Minibinder edits against a Clostridium MarR family regulator

Target, a MarR family winged helix-turn-helix transcriptional regulator: MNKNLICELFDDIFSVMPVFSKIILNVGDKVLKENGIAVAHIKVIYMVKRYKKINITDLGKALSSPKSNVTSWTNKLVKMGFVQRVFDEKDRRVIYIKLTDKGEAFFQFYEEALRKSFEEKLWKLSDEDLKLFKDTLDNMRKLVDKIK

Starting binder, 94 residues: GQEEADEEWADNILSWLKFFDPYEAVQILKALKNHAKDQGDKNKLRVLRRIAKQYIKNAKEDNEREGDEEWRKVNEKHIKEAEKVLKQLEKLAQ

Backbone model:
């Protein structure tokens, strides 16, 4: 029984991940604030882009969030012109959400800002550190697969 | 010292919570509270009480500026859930 190790892993996750996220994602927060967008909204944009079109029920499942929250997040994005509602051709009761051109362009801008910031930080690492980072991510992927 | 490390950790957690939606942020606060309670870590519970207070203050200030009524109501719901976590932390941290 590895109860002590599990407790240590919990503590390590909550001491390391906040710092790591701050280093990697800080520029993203700036971009979102400058455009009047919250994290919840960018998560919706990402999922809508990933699935190309998706209804509210499936979007709630994908985000592990209550349907009422996802509906409100989507409504704001429609008002901003980032997403649009599209009726299904065969059943008008079915409504999908998809990105507009404006939403697609914003997400590309956001991703590029994140990529540039991340690359700048990676240039500070030696080749040995980059290999260590790659191995660490490969190991994390294996563990995530086991936990799911 | 210990006070400086606790303050740094609190700042890092508060910064980290910005990368989650309000529902997720409340779930993280609950998980941190339950872990510190199970460990009997009074100091961590006191630090978490400060984190929860500051999180709620920031969320209320942001929500006062929100013009979208539906979005404001979602935020208010999660602020109320965070206030419940704070009340539990106030009891536990005594």
């Amino acid at each position: 029984m590895n109860k002590n190790l599990i407790c240590e892993l919990f503590d390590d996750i909550f001491s390391v991940m906040p710092v790591f996220s701050k280093i990697i994602l800080n520029v993203g927060d700036k971009v979102l604030k400058e455009n009047g967008i919250a994290v919840a909204h960018i998560k919706v944009i990402y999922m809508v882009k990933r699935y190309k079109k998706i209804n509210i029920t499936d979007l709630g499942k994908a985000l592990s969030s209550p349907k009422s929250n996802v509906t409100s997040w989507t409504n704001k994005l429609v008002k901003m012109g980032f997403v649009q509602r599209v009726f299904d051709e065969k059943d008008r009761r079915v409504i999908y959400i998809k990105l507009t051109d404006k939403g697609e362009a914003f997400f590309q801008f956001y991703e590029e800002a994140l990529r540039k910031s991340f690359e700048e930080k990676l240039w500070k690492l030696s080749d040995e550190d980059l290999k260590l980072f790659k191995d660490t991510l490969d190991n994390m992927r294996k563990l995530v697969d086991k936990i799911k | 010292g210990q006070e400086e490390a606790d303050e740094e950790w609190a700042d890092n957690i508060l910064s980290w919570l910005k990368f989650f939606d309000p529902y997720e942020a409340v779930q993280i606060l609950k998980a941190l509270k339950n872990h510190a309670k199970d460990q009997g870590d009074k100091n961590k519970l006191r630090v978490l009480r400060r984190i929860a207070k500051q999180y709620i203050k920031n969320a209320k200030e942001d929500n006062e500026r929100e013009g979208d009524e539906e979005w404001r109501k979602v935020n208010e719901k999660h602020i109320k859930e965070a206030e419940k976590v704070l009340k539990q932390l106030e009891k536990l941290a005594q």

The site on the target has two aromatic patches. One includes F10 and F14 and continues toward P18 and the more polar S21, N26 and D29. The other centres on H41 and W73, with lysines K43, K76 and K79 around it. The binder meets this surface with its first, second and fourth helices and two loops.

All structures and binding effects here are computed, and only experiments could confirm them. Edits are always to the binder, and each mutant is made from and compared with the working design, the best one up to that point.

1. A31L and W71F enlarge an alanine that grazes target F10 and shrink a tryptophan resting on target H41 and W73. Predicted affinity is about unchanged, and neither edit is kept. L31 reaches target F10 and F14, while F71 adds target A38 and K76 to the tryptophan's partners. The extra contacts bring no evident gain.

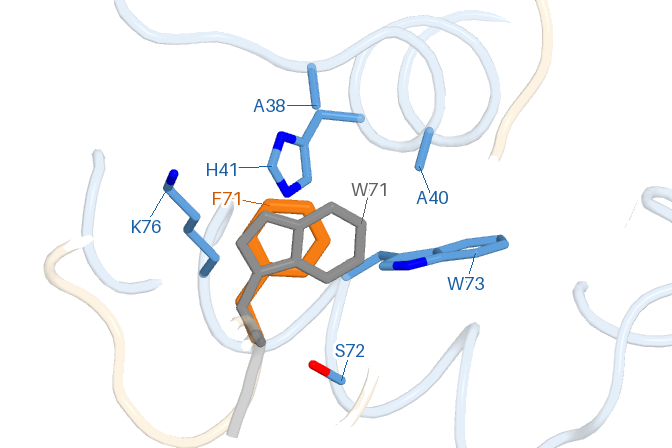
W71F near target H41, W73 and K76, with the old side chain gray, the new one orange and target residues blue. Only one of the repeated predictions is pictured each time, with dashes for its possible hydrogen bonds; some don't hold up in repeat predictions, and the text doesn't count them.

2. D21W replaces a loop aspartate that lies against target A40 and W73 and forms a salt bridge with K43. H35Y replaces a histidine that touches target C7 and F10 and hydrogen-bonds to D11. Predicted affinity decreases sharply, and both edits are dropped. The mutant cannot be placed reliably on the target, so its contacts are unknown. Added bulk or lost polar pairing at either position could be responsible.

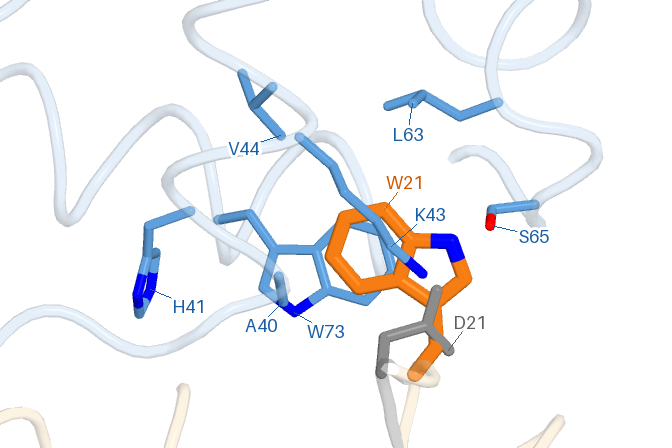
D21W beside target A40, K43 and W73.

3. W16F, F19H and H78D come together. W16 covers target F14, M17 and P18 and hydrogen-bonds to S21, F19 lies on target S21, L25 and N26, and H78 hydrogen-bonds to target N69. The combination is predicted to stabilize the complex and becomes the working design. F16 preserves the hydrophobic cover, H19 hydrogen-bonds to target S21 and D29 while still touching L25, and D78 only brushes target N69. Histidine plausibly suits this polar stretch better than phenylalanine, though no single edit can be credited.

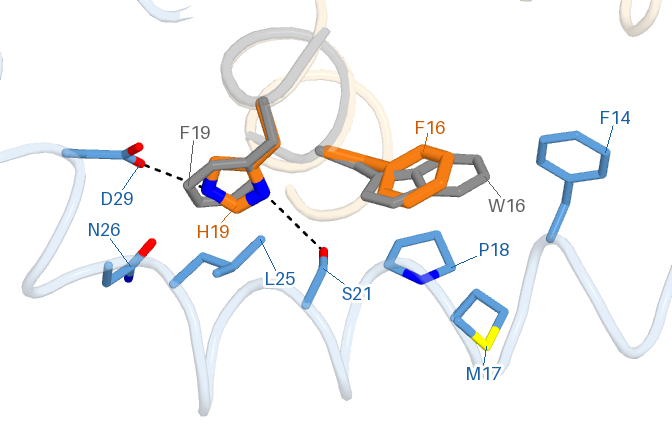
F19H and W16F along target F14, P18, S21, L25 and D29.

4. F16Q removes the ring covering target F14, M17, P18 and S21, and E66P removes a loop glutamate paired with target K76. The mutant is far inferior by the score and is set aside. No dependable model of its complex emerges. Lost hydrophobic packing, a lost salt bridge or a loop constrained by proline might each contribute.

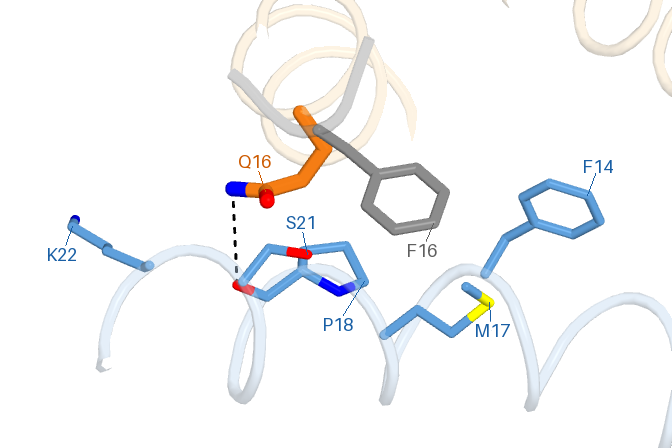
F16Q facing target F14, M17, P18 and S21.

5. W71I puts a branched aliphatic side chain in the fourth helix, where tryptophan now touches target A38, H41 and W73. Predicted affinity holds about level, so W71 stays. I71 contacts target S72, W73 and K76, while binder H19 loses target S21 and binder I28 loses target F14. The pocket apparently does not require a group as large as tryptophan.

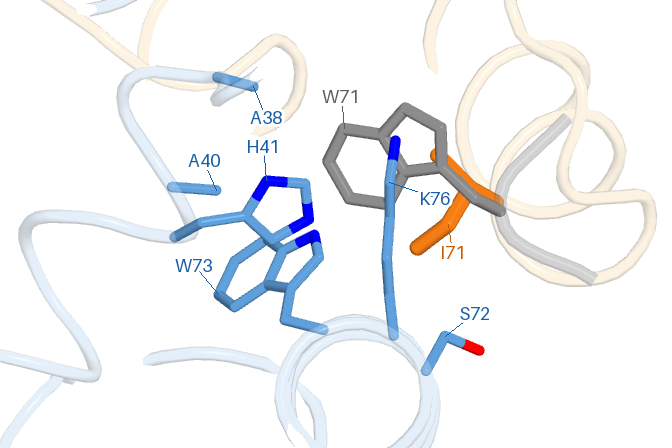
W71I among target H41, S72, W73 and K76.

6. W71F, alone this time, replaces the same tryptophan against target A38, H41 and W73. Predicted affinity increases, and the edit is carried forward. F71 retains those partners, adds target K76 and makes a backbone hydrogen bond with target S72. Binder H19, E70 and K77 gain hydrogen bonds to target N26, S72 and S68, respectively. A smaller ring may let the helix settle while preserving contacts that isoleucine gives up. Mutant 1 differs in both background and its A31L edit, so why it shows no gain is unresolved.

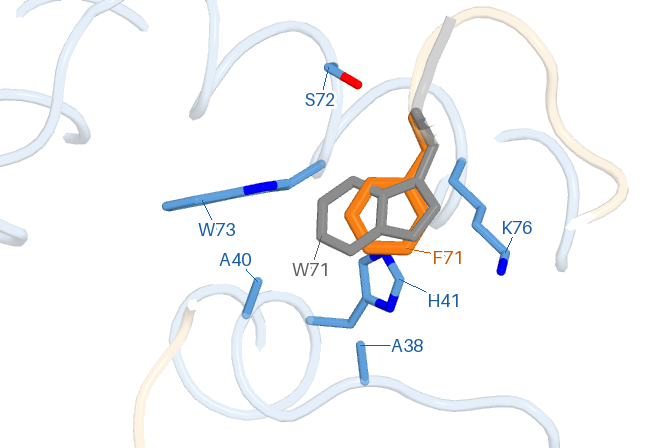
W71F among target A38, H41, S72, W73 and K76.

7. A31L on its own extends the second-helix alanine that just reaches target F10. The mutant is about equal by the score, and alanine remains. Leucine again lies against target F10 and F14. Binder L32 already covers both rings, which may leave little to gain.

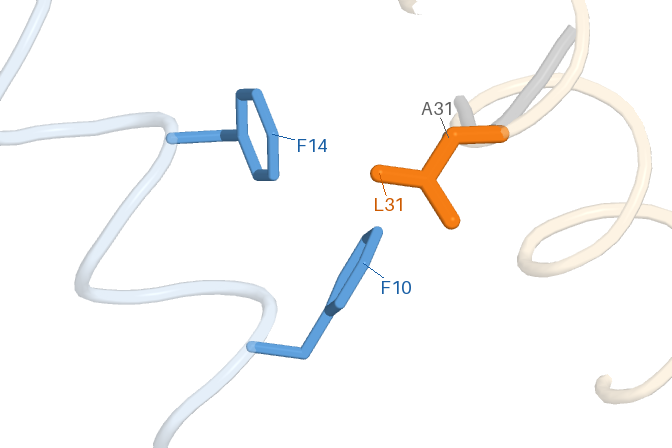
A31L opposite target F10 and F14.

8. R65A trims a third-helix arginine that has no lasting contact with the target. The predicted stability of the complex hardly moves, and the edit is not adopted. Alanine likewise makes no regular contact, consistent with a position outside the interface.

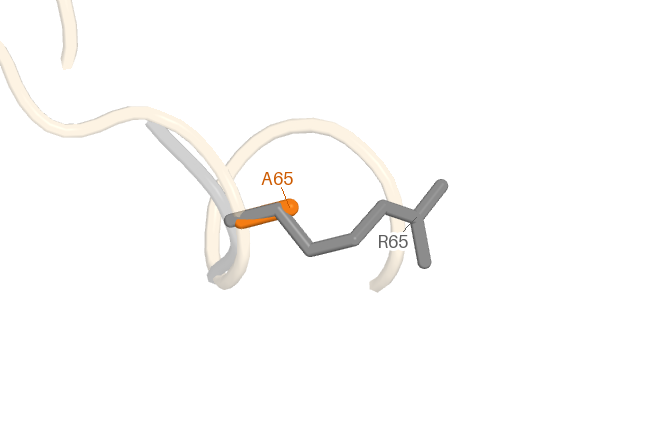
R65A, with no target residue near enough to draw.

9. W9F replaces a tryptophan hydrogen-bonded to the backbone of target F14, and F20H changes a loop residue that skims target V39. This mutant is superior by the score and becomes the working design. F9 and H20 touch those same partners only lightly. Elsewhere, binder K18 gains a salt bridge with target D29, and binder H19 shifts its packing from target S21 to N26. The edited residues' own contacts do not explain the gain, which may come from a small adjustment of the first helix.

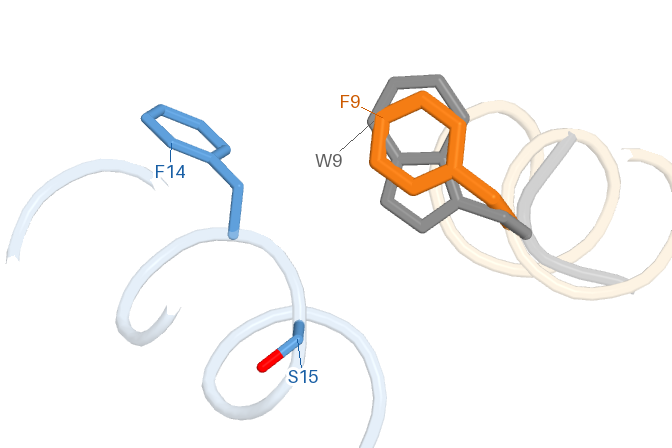
W9F next to target F14 and S15.

10. D21I removes the aspartate that pairs with target K43 and touches A40 and W73, while A31F enlarges the alanine near target F10. Together they are predicted to destabilize the complex greatly, and neither is kept. I21 touches the same three residues but cannot form the salt bridge, and F31 meets target F10 and F14. The first helix gains contacts, but binder Y23 loses target P66, and binder E70 and V74 lose interactions with target S72. The missing charge is a likely cause, although the new ring could also displace the binder.

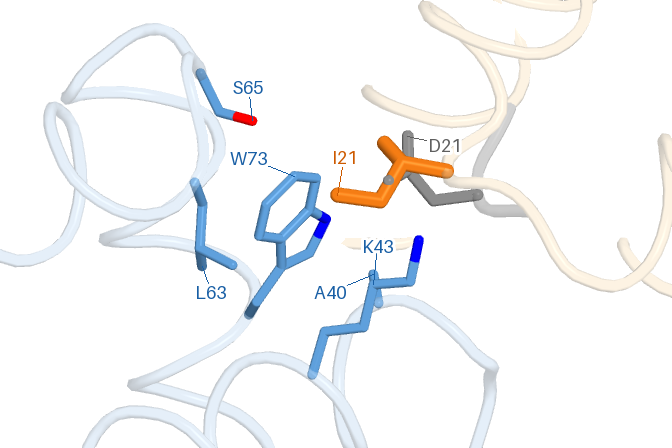
D21I beside target A40, K43 and W73.

11. F16Y, D21E and D68Q alter the ring on target F14, P18 and S21 and the two aspartates paired with target K43 and K79, respectively. A large decrease in predicted affinity leaves the working design as it is. Y16 loses target F14, E21 retains only target W73, and Q68 merely grazes target S72 and K76. Both salt bridges disappear, which probably matters. Glutamate keeps the charge at position 21, so side-chain length may count there too.

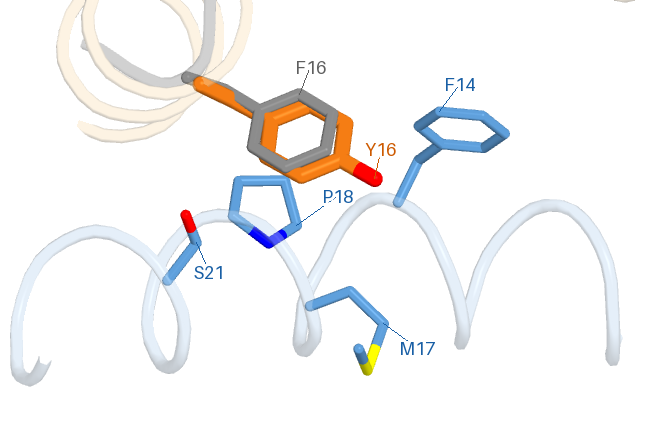
F16Y facing target F14, M17, P18 and S21.

12. E24P and Q39L replace two second-helix residues, a glutamate paired with target K43 and a glutamine resting on target C7. By the score the mutant is far inferior, and it is discarded. Both new side chains make only marginal contact with those partners. Proline removes a salt bridge and may disturb the helix, but its effect cannot be separated from that of Q39L.

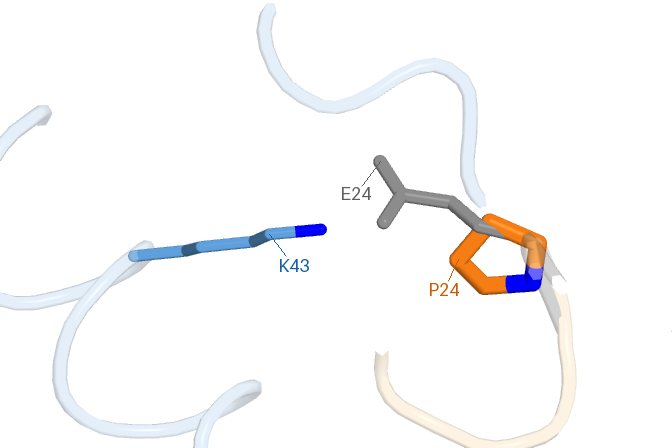
E24P near target K43.

13. V74I and D78E each add one carbon in the fourth helix. V74 sits against target N69 and S72, and D78 by now hydrogen-bonds to target N69. Predicted affinity decreases, so both shorter residues stay. I74 and E78 make the same contacts as their predecessors, which leaves the loss unexplained.

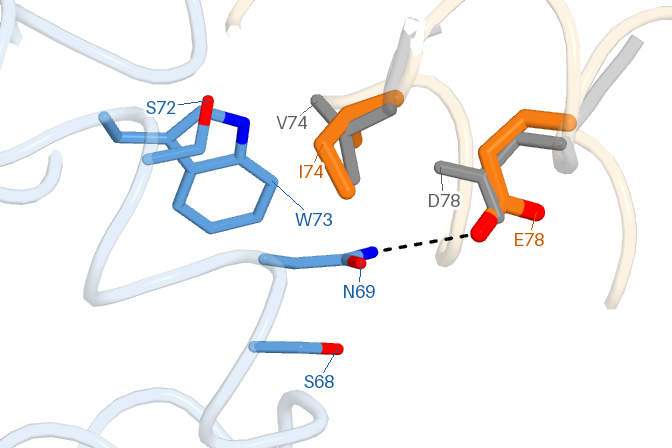
V74I and D78E alongside target S68, N69, S72 and W73.

14. F16Y alone adds a hydroxyl to the ring lying on target F14, P18 and S21. There is no appreciable change in predicted affinity, and F16 is retained. Y16 holds all three contacts and also touches target M17. This tolerance suggests that the loss in mutant 11 stems from D21E, D68Q or the combination of edits.

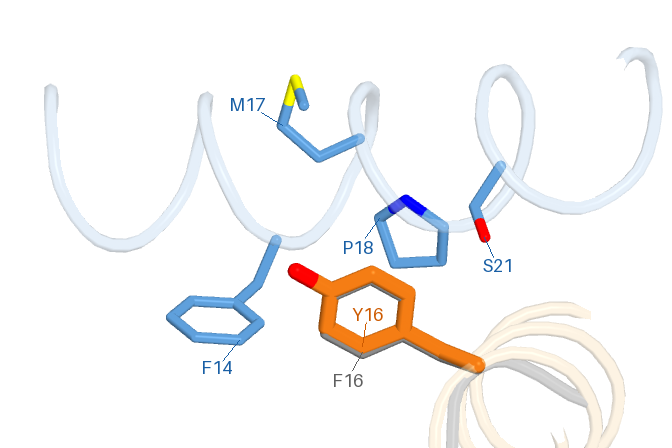
F16Y with target F14, M17, P18 and S21.

15. I13P, A31G and L32E all face one aromatic patch, where I13 rests on target F14, A31 grazes target F10, and L32 covers both. The edits are predicted to destabilize the complex severely and are dropped. The modelled placement is too uncertain to assign contacts. Proline and glycine tend to weaken helices, and glutamate would put a charge against hydrophobic rings, so any of the three could contribute.

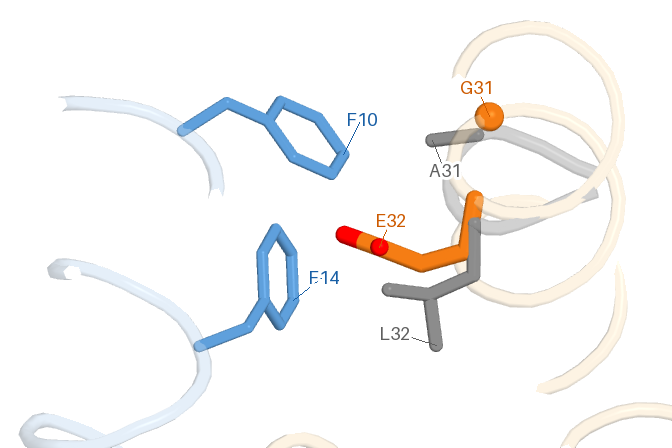
L32E and A31G near target F10 and F14, with the mutant laid onto the working design's pose.

The best design overall is mutant 9, which carries W9F, W16F, F19H, F20H, W71F and H78D. It is far superior to the start by the score, and its interface is predicted with confidence.

Final binder: GQEEADEEFADNILSFLKHHDPYEAVQILKALKNHAKDQGDKNKLRVLRRIAKQYIKNAKEDNEREGDEEFRKVNEKDIKEAEKVLKQLEKLAQ

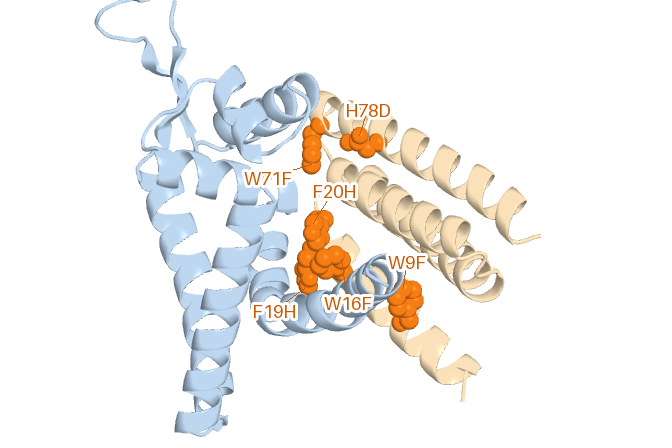
The final complex, with the target pale blue, the binder pale orange and side chains that differ from the start as orange spheres.

The predictions favor hydrophobic cover on both aromatic patches. Binder I13, F16 and L32 supply it across target F10, F14 and P18, with tyrosine tolerated at position 16. Against target H41 and W73, phenylalanine at binder position 71 is the only edit that raises predicted affinity on its own. Around these patches, the favored design places H19 by target N26 and D29, K18 by target D29 and H35 by target D11. Its acidic residues face the lysines, with D21 and E24 at target K43, E66 at target K76 and D68 at target K79.

The predictions disfavor mutants that give up those salt bridges, put proline in the contacting helices, place glutamine at binder position 16 or glutamate at 32, or enlarge V74 and D78 together. Each of these cautions rests on combined edits, so the individual costs remain uncertain. Leucine at position 31 and alanine at 65 are tolerated but offer no predicted advantage.